# Tuning a minibinder against a RelE/ParE family toxin

The surface this binder covers is built around a long loop rich in proline, glycine and leucine, and a neighbouring strand with exposed hydrophobic side chains. Arginines line its edges. It belongs to a Verrucomicrobiota toxin of the RelE/ParE family, part of a type II toxin-antitoxin system.

Target sequence: MGWKVVFSPRSESDLQKIVSYIAKDDSAAAIRFAERLISRAESLADAPESGPLLPGRRNTRFLPVRAYLIIFRPDERQRTVRILRFWHSARRTRPTQ

Starting binder, a helical design of 81 residues: DDEEEEEEEDRKVYKRGGKKGLIDYKKKQFKQFRKNFKEFMKSNPKMERELKREYGEAFKNIMKEEKKAFQKRLKELEKEQ

Computed backbone of the complex, before any changes:
């Protein structure tokens, strides 16, 4: 009884930037890490609430993968987990931007 | 637009209770975030064990950036007066 995982346009852009950044040094590592991020996000289909809540945002959670966070929001009505961002934890921006 | 919703809520709280009211509101949010984080980690011991460093760094960095954003937001609301 799995939920659907949907990647937002912003999260897809995040992935492209992450791959480009890593690929400057090691393109194989960039692909492997992108696959790790995607696989971890897709695993939320089986456990849509598997992350602590972010402060001040409606039903928005985070899940770390090395130095990055998967920012996501489960929607019980749609049985969908929306992947909102792949955010680098050392960046000087809020995870929900 | 979640960011606009957050900004409007901050403005409502500021209008209702001023600087002190908004500060108290945000302190409660940060306290609840810490509580929710600790409860999640206790309820998910496998994840806590396997991702202890990553969750710890994530919590610290989120808190740091949220506090910075709040201070900036507070200054903006003061200028609107």
């Amino acid at each position: 009884m799995g939920w659907k995982v949907v990647f937002s346009p912003r999260s897809e852009s995040d992935l492209q930037k992450i791959v480009s950044y890593i690929a400057k040094d090691d393109s194989a590592a960039a692909i492997r890490f992108a696959e790790r991020l995607i696989s971890r996000a897709e695993s939320l289909a089986d456990a849509p609430e598997s992350g602590p809540l972010l402060p001040g945002r409606r039903n928005t959670r985070f899940l770390p993968v090395r130095a990055y966070l998967i920012i996501f929001r489960p929607d019980e009505r749609q049985r969908t987990v929306r992947i909102l961002r792949f955010w680098h934890s050392a960046r000087r921006t809020r995870p929900t931007q | 637009d979640d960011e606009e919703e957050e900004e409007e809520e901050d403005r409502k709280v500021y209008k209702r209770g001023g600087k002190k009211g908004l500060i108290d509101y945000k302190k409660k949010q940060f306290k609840q975030f810490r509580k929710n984080f600790k409860e999640f980690m206790k309820s998910n011991p496998k994840m806590e064990r396997e991702l202890k460093r990553e969750y710890g760094e994530a919590f610290k960095n989120i808190m740091k950036e949220e506090k910075k954003a709040f201070q900036k937001r507070l200054k903006e609301l003061e200028k609107e007066q």

All structures and binding effects here are computed, not measured. Substitutions are always in the binder, and each trial is compared with the reference, the best design so far.

## Trial 1: E6D and E54D

Binder E6, in helix 1, forms a salt bridge with target R94, while binder E54, in helix 3, rests against target P64 and R66. Modelled in the complex, the shortened variant seems no different as a binder, so the reference stays.

D6 pairs with target R57 instead. D54 keeps both neighbours and hydrogen-bonds to the R66 backbone. Retaining the negative charges probably makes the shortening tolerable.

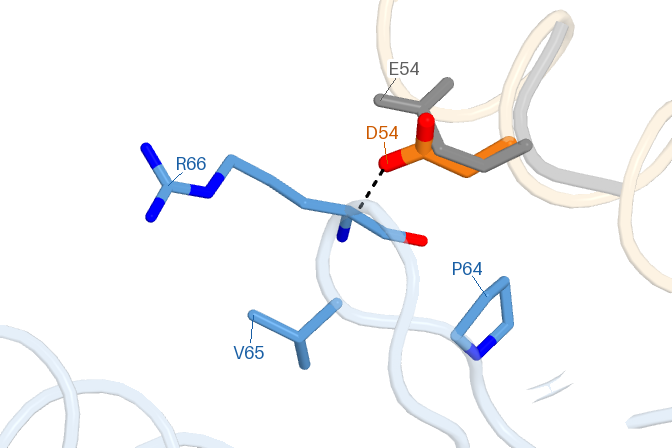
E54D beside target P64, V65 and R66, with the old side chain gray, the new one orange and target residues blue. The close-ups each come from a single predicted structure, whose polar contacts are dashed; only those that persist from model to model count as bonds in the text.

## Trial 2: F33D and N61K

Binder F33, in helix 2, lies against target L53, L54, P55 and F62. Binder N61, in helix 3, hydrogen-bonds to the backbone of target S89. Our calculations indicate that the pair strongly disfavors complex formation, and it is dropped.

No reliable pose emerges. Placing aspartate in a hydrophobic patch is a likely cost, though lysine may contribute.

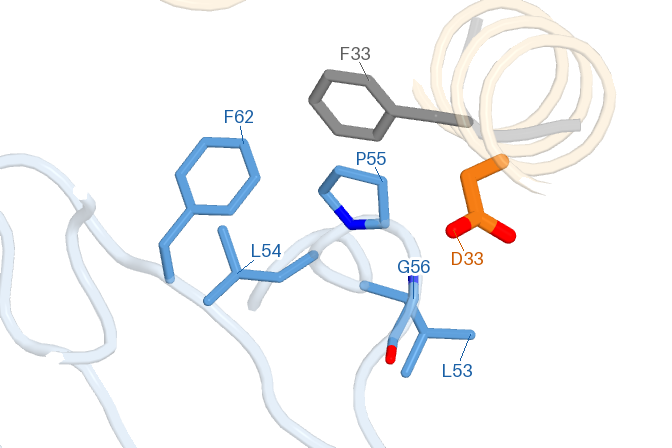
F33D overlaid on the earlier pose, with target L53, L54, P55, G56 and F62.

## Trial 3: L51I and E54K

In helix 3, binder L51 only grazes target R40, while E54 meets target P64 and R66. With these substitutions, predicted association deteriorates sharply, and neither is kept.

The model cannot place the binder convincingly. Lysine could be repelled by R66, but isoleucine is also a poorer helix former than leucine.

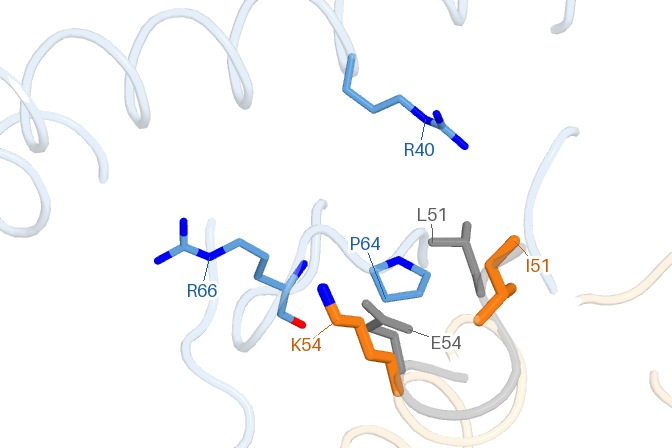
E54K and L51I overlaid on the earlier pose, near target R40, P64 and R66.

## Trial 4: K72D

Binder K72, in helix 3, has no lasting contact with the target. Judged against the reference, K72D confers no real change in predicted binding and is not adopted.

Aspartate finds no partner either, which probably explains why reversing this charge matters so little.

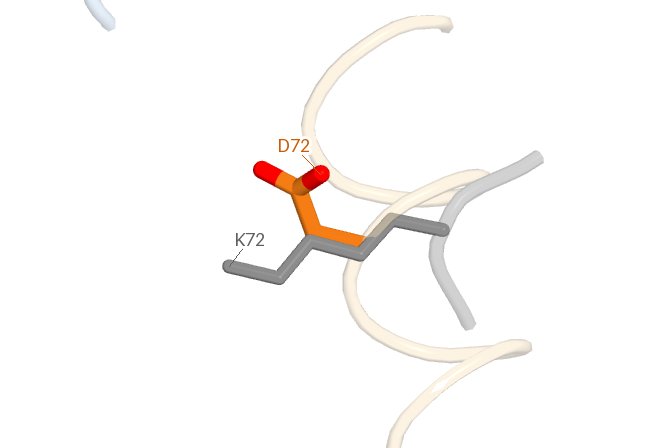
K72D, with no target residue close enough to draw.

## Trial 5: E54K and E65R

Binder E54 sits by target P64 and R66, and binder E65, further along helix 3, touches target R92 and T93. The modelled variant appears to be a much weaker binder and is set aside.

Its placement is uncertain. Both substitutions bring positive charge toward arginines, suggesting repulsion. E54K has again accompanied a large drop, but again with a partner.

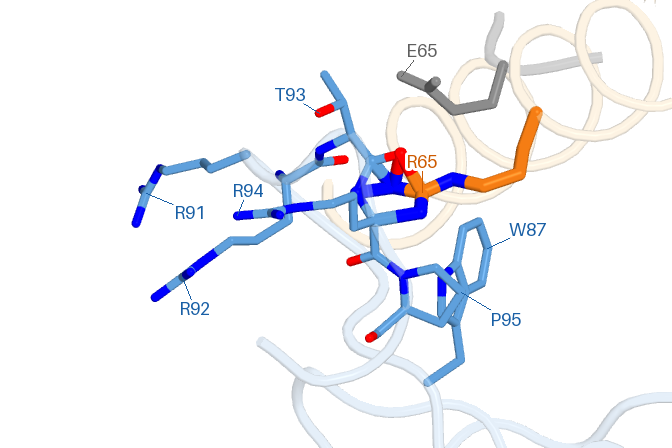
E65R near target W87, R91, R92, T93, R94 and P95.

## Trial 6: F33Y and M47L

Binder F33 covers target L53, L54, P55 and F62, while M47, in a binder loop, brushes target R40 and S50. The calculations weigh heavily against this complex, so the reference stands.

There is no dependable pose to inspect. Tyrosine's hydroxyl may fit the hydrophobic patch poorly, but an effect of M47L cannot be excluded.

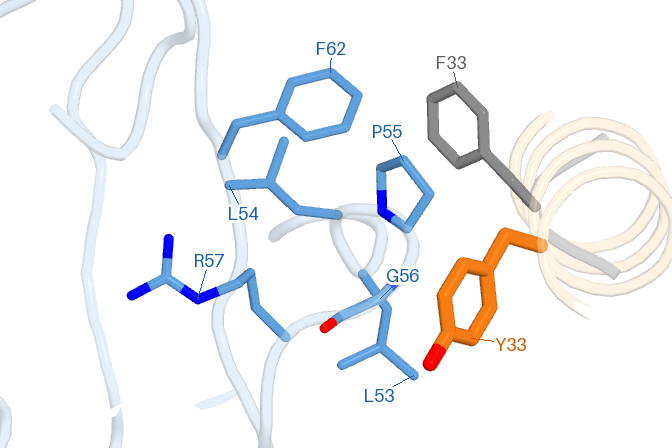
F33Y overlaid on the earlier pose, with target L53, L54, P55, G56, R57 and F62.

## Trial 7: Y55I and E66Q

In helix 3, binder Y55 spans target P52, F62 and P64. Binder E66 touches target P55 and pairs with target R94. With both replaced, predicted association falls steeply, and the pair is discarded.

I55 reaches the prolines but misses F62, which also loses contact with binder F37. Q66 keeps P55 without the salt bridge. Thinner aromatic packing and lost charge are both plausible causes.

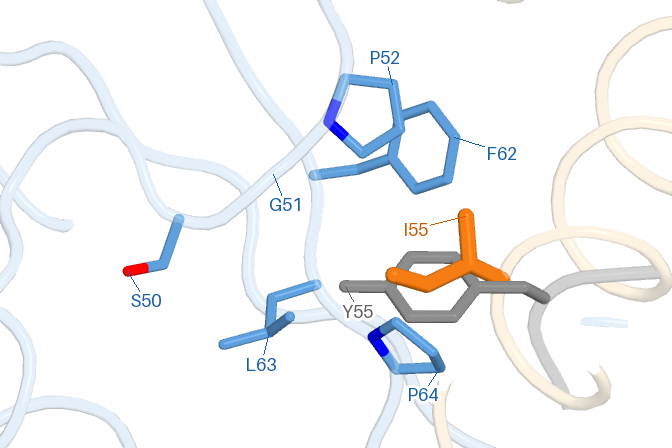
Y55I with target S50, G51, P52, F62, L63 and P64.

## Trial 8: E6Q

Binder E6 makes its salt bridge with target R94. Against the reference, E6Q confers improved predicted binding, and this design becomes the new reference.

Q6 lightly touches target P55, G56 and R57. Binder Y55 gains target L63 and binder N61 gains target A90, while binder E66 and A69 let go of R94. The contacts offer no simple explanation, but the R94 bridges appear dispensable.

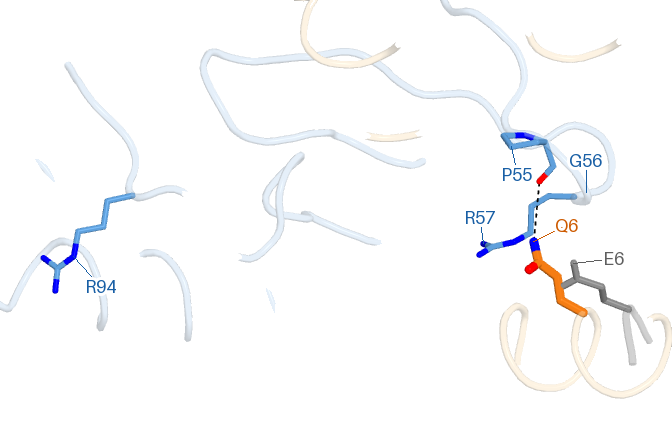
E6Q near target P55, G56, R57 and R94.

## Trial 9: E54V and A58V

Binder E54 now contacts target P64 and R66, including a hydrogen bond to the R66 backbone. Binder A58, a helical turn away, touches target F62. The double valine variant seems a far weaker binder in the model and is not kept.

V54 retains only P64. V58 adds target L69, but binder I62 loses it. Lost charge, crowding or valine's low helix propensity could each be responsible.

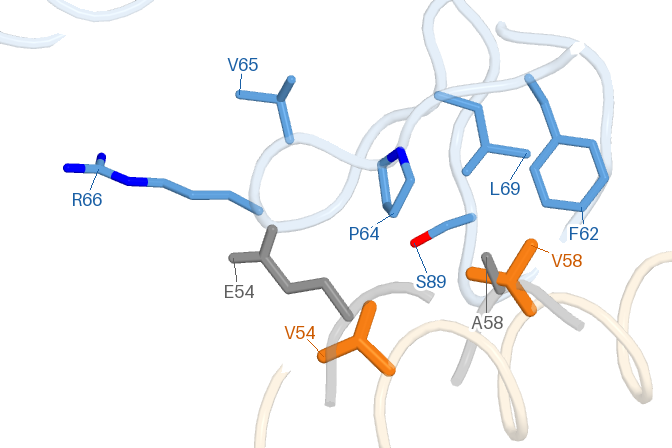
A58V and E54V with target F62, P64, V65, R66, L69 and S89.

## Trial 10: D2G and E3R

At the start of helix 1, binder D2 forms a salt bridge with target R73, while binder E3 has no regular partner. Our calculations indicate that these substitutions disfavor the complex, leaving the reference unchanged.

G2 barely reaches target R57 and R73, and binder R3 sits close to the positive R57. Losing an attraction while adding a repulsion probably accounts for the decline.

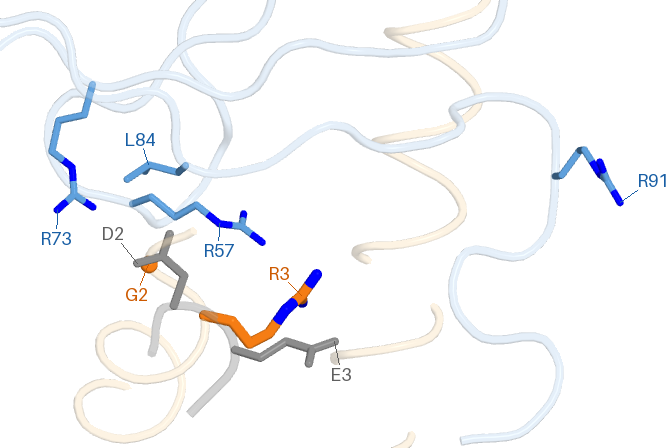
D2G and E3R near target R57, R73, L84 and R91.

## Trial 11: Q6Y and F40W

Binder Q6 skims target P55, G56 and R57, and binder F40, in helix 2, lies over target S50, G51 and P52. With the two substitutions, predicted association improves, and both pass into the reference.

Y6 settles against G56 and R57, and W40 covers the same residues as F40. Binder E3 gains target R57 and W87, though binder E54 loses target R66. Broad rings may suit the exposed backbone around these glycines, but this trial cannot divide the credit.

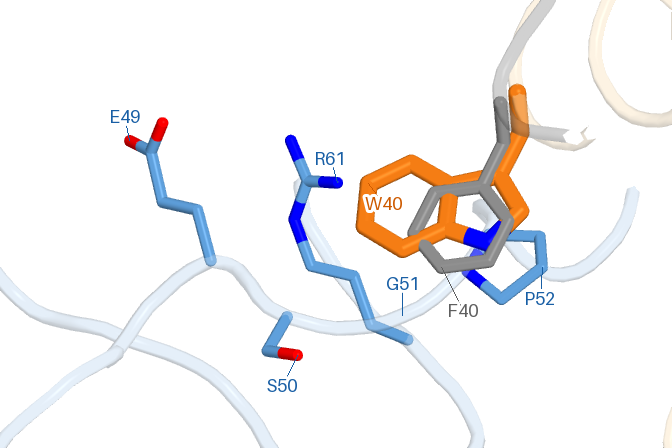
F40W with target E49, S50, G51, P52 and R61.

## Trial 12: L51F

Binder L51 makes only glancing contact with target R40 and P64. Compared with the reference, L51F confers diminished predicted binding and is left behind.

The larger ring finds no stable contact, and binder Y55 loses target L63. Other contacts are gained, however, so the cause is unclear.

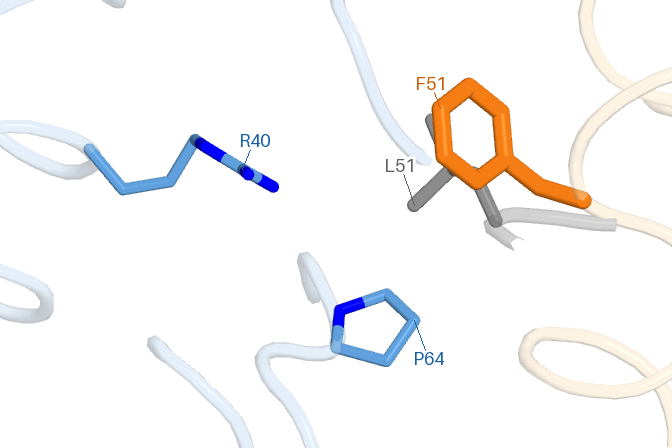
L51F near target R40 and P64.

## Trial 13: F33Y

Binder F33 now nestles against target L54, P55 and F62. Modelled with this substitution alone, the variant looks a much weaker binder, so phenylalanine stays.

The binder shifts. Y33 keeps P55 and hydrogen-bonds to the backbone of target G56, but leaves L54 and F62. The patch seems to favor a wholly nonpolar ring, consistent with trials 2 and 6.

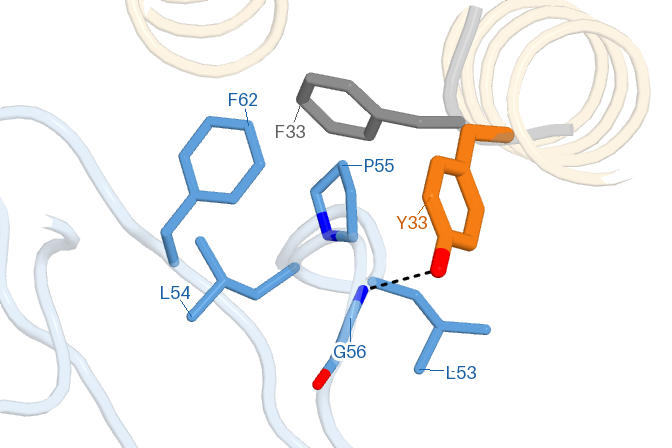
F33Y with target L53, L54, P55, G56 and F62.

## Trial 14: D2T and E66R

Binder D2 pairs with target R73, while binder E66 touches target P55 and now bridges target R57 and R92. The calculations strongly disfavor the resulting complex, and neither substitution is retained.

The pose moves, leaving T2 against R57 and binder R66 scarcely touching P55. The salt bridges at both positions vanish, and a new one from binder E5 to R57 apparently cannot compensate.

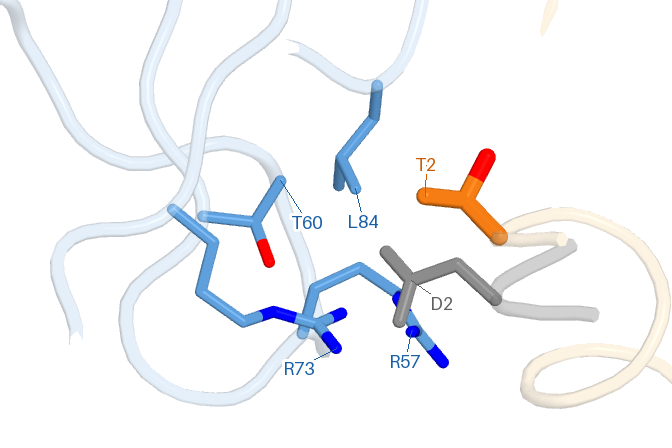
D2T near target R57, T60, R73 and L84.

## Trial 15: W40F and E76M

Binder W40 covers target S50, G51 and P52, whereas binder E76, late in helix 3, has no consistent target contact. With this pair, predicted association weakens, so the reference holds.

F40 touches the same residues, and M76 stays clear of the target. That points to tryptophan's larger surface as useful, although an indirect effect of E76M remains possible.

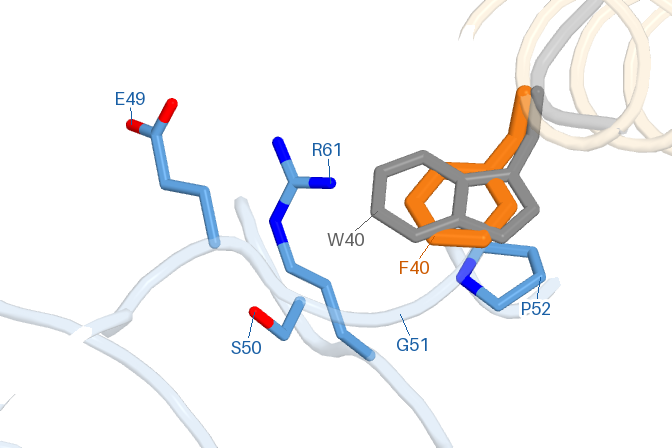
W40F with target E49, S50, G51, P52 and R61.

## Trial 16: E7Y

Binder E7, in helix 1, makes no persistent contact with the target. Judged against the reference, E7Y leaves predicted binding about the same and is not taken up.

Y7 also lacks a steady partner, suggesting that an added ring offers little unless it reaches the target.

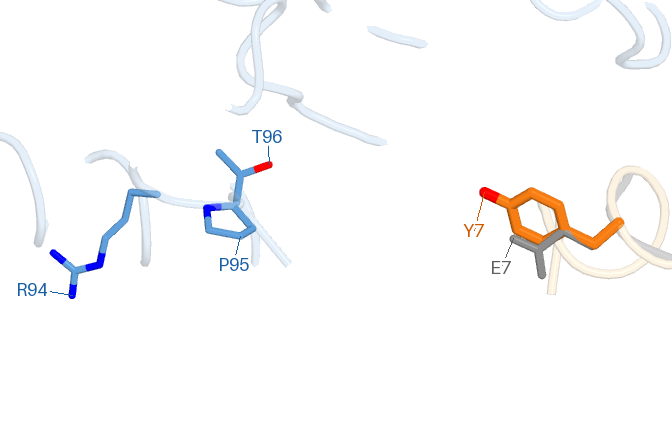
E7Y near target R94, P95 and T96.

## What this target wants from a binder

The best design comes from trial 11 and differs from the start by E6Y and F40W. It is predicted to bind far better, with a confidently modelled interface.

Final sequence: DDEEEYEEEDRKVYKRGGKKGLIDYKKKQFKQFRKNFKEWMKSNPKMERELKREYGEAFKNIMKEEKKAFQKRLKELEKEQ

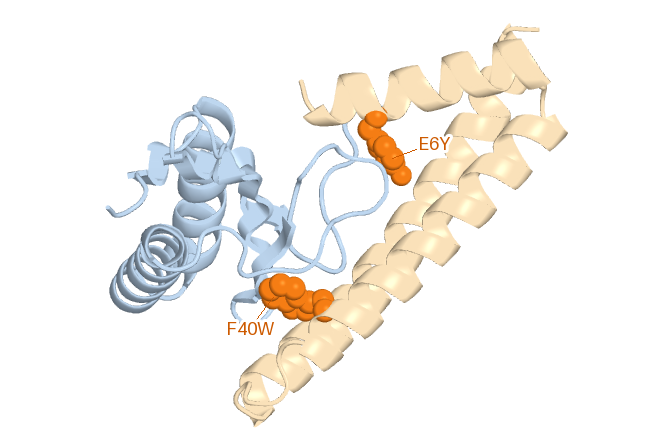
The final complex, with the target pale blue, the binder pale orange and the side chains changed from the start as orange spheres.

The predictions favor a hydrophobic centre, with binder F33, F37, Y55, A58 and I62 gathered around target F62 and the nearby prolines and leucines. Phenylalanine at binder position 33 has the clearest support, since adding a hydroxyl is enough to cause a large predicted loss. Paired substitutions more tentatively support an aromatic at 55 and a small residue at 58.

Along the target loop, the models favor tryptophan at binder position 40, over target S50 to P52. At binder position 6 they favor a neutral residue, with tyrosine against target G56 and R57 in the best design.

At the rim, they favor acids: binder D2 for target R73, E3 for target R57, and E66 for target R57 and R92. An acid also seems to suit binder position 54, while binder N61 supplies a hydrogen bond to target S89.

The predictions discourage polar groups at binder position 33, phenylalanine at 51 and positive charges facing the target's arginines, although those charges were only tested alongside other substitutions.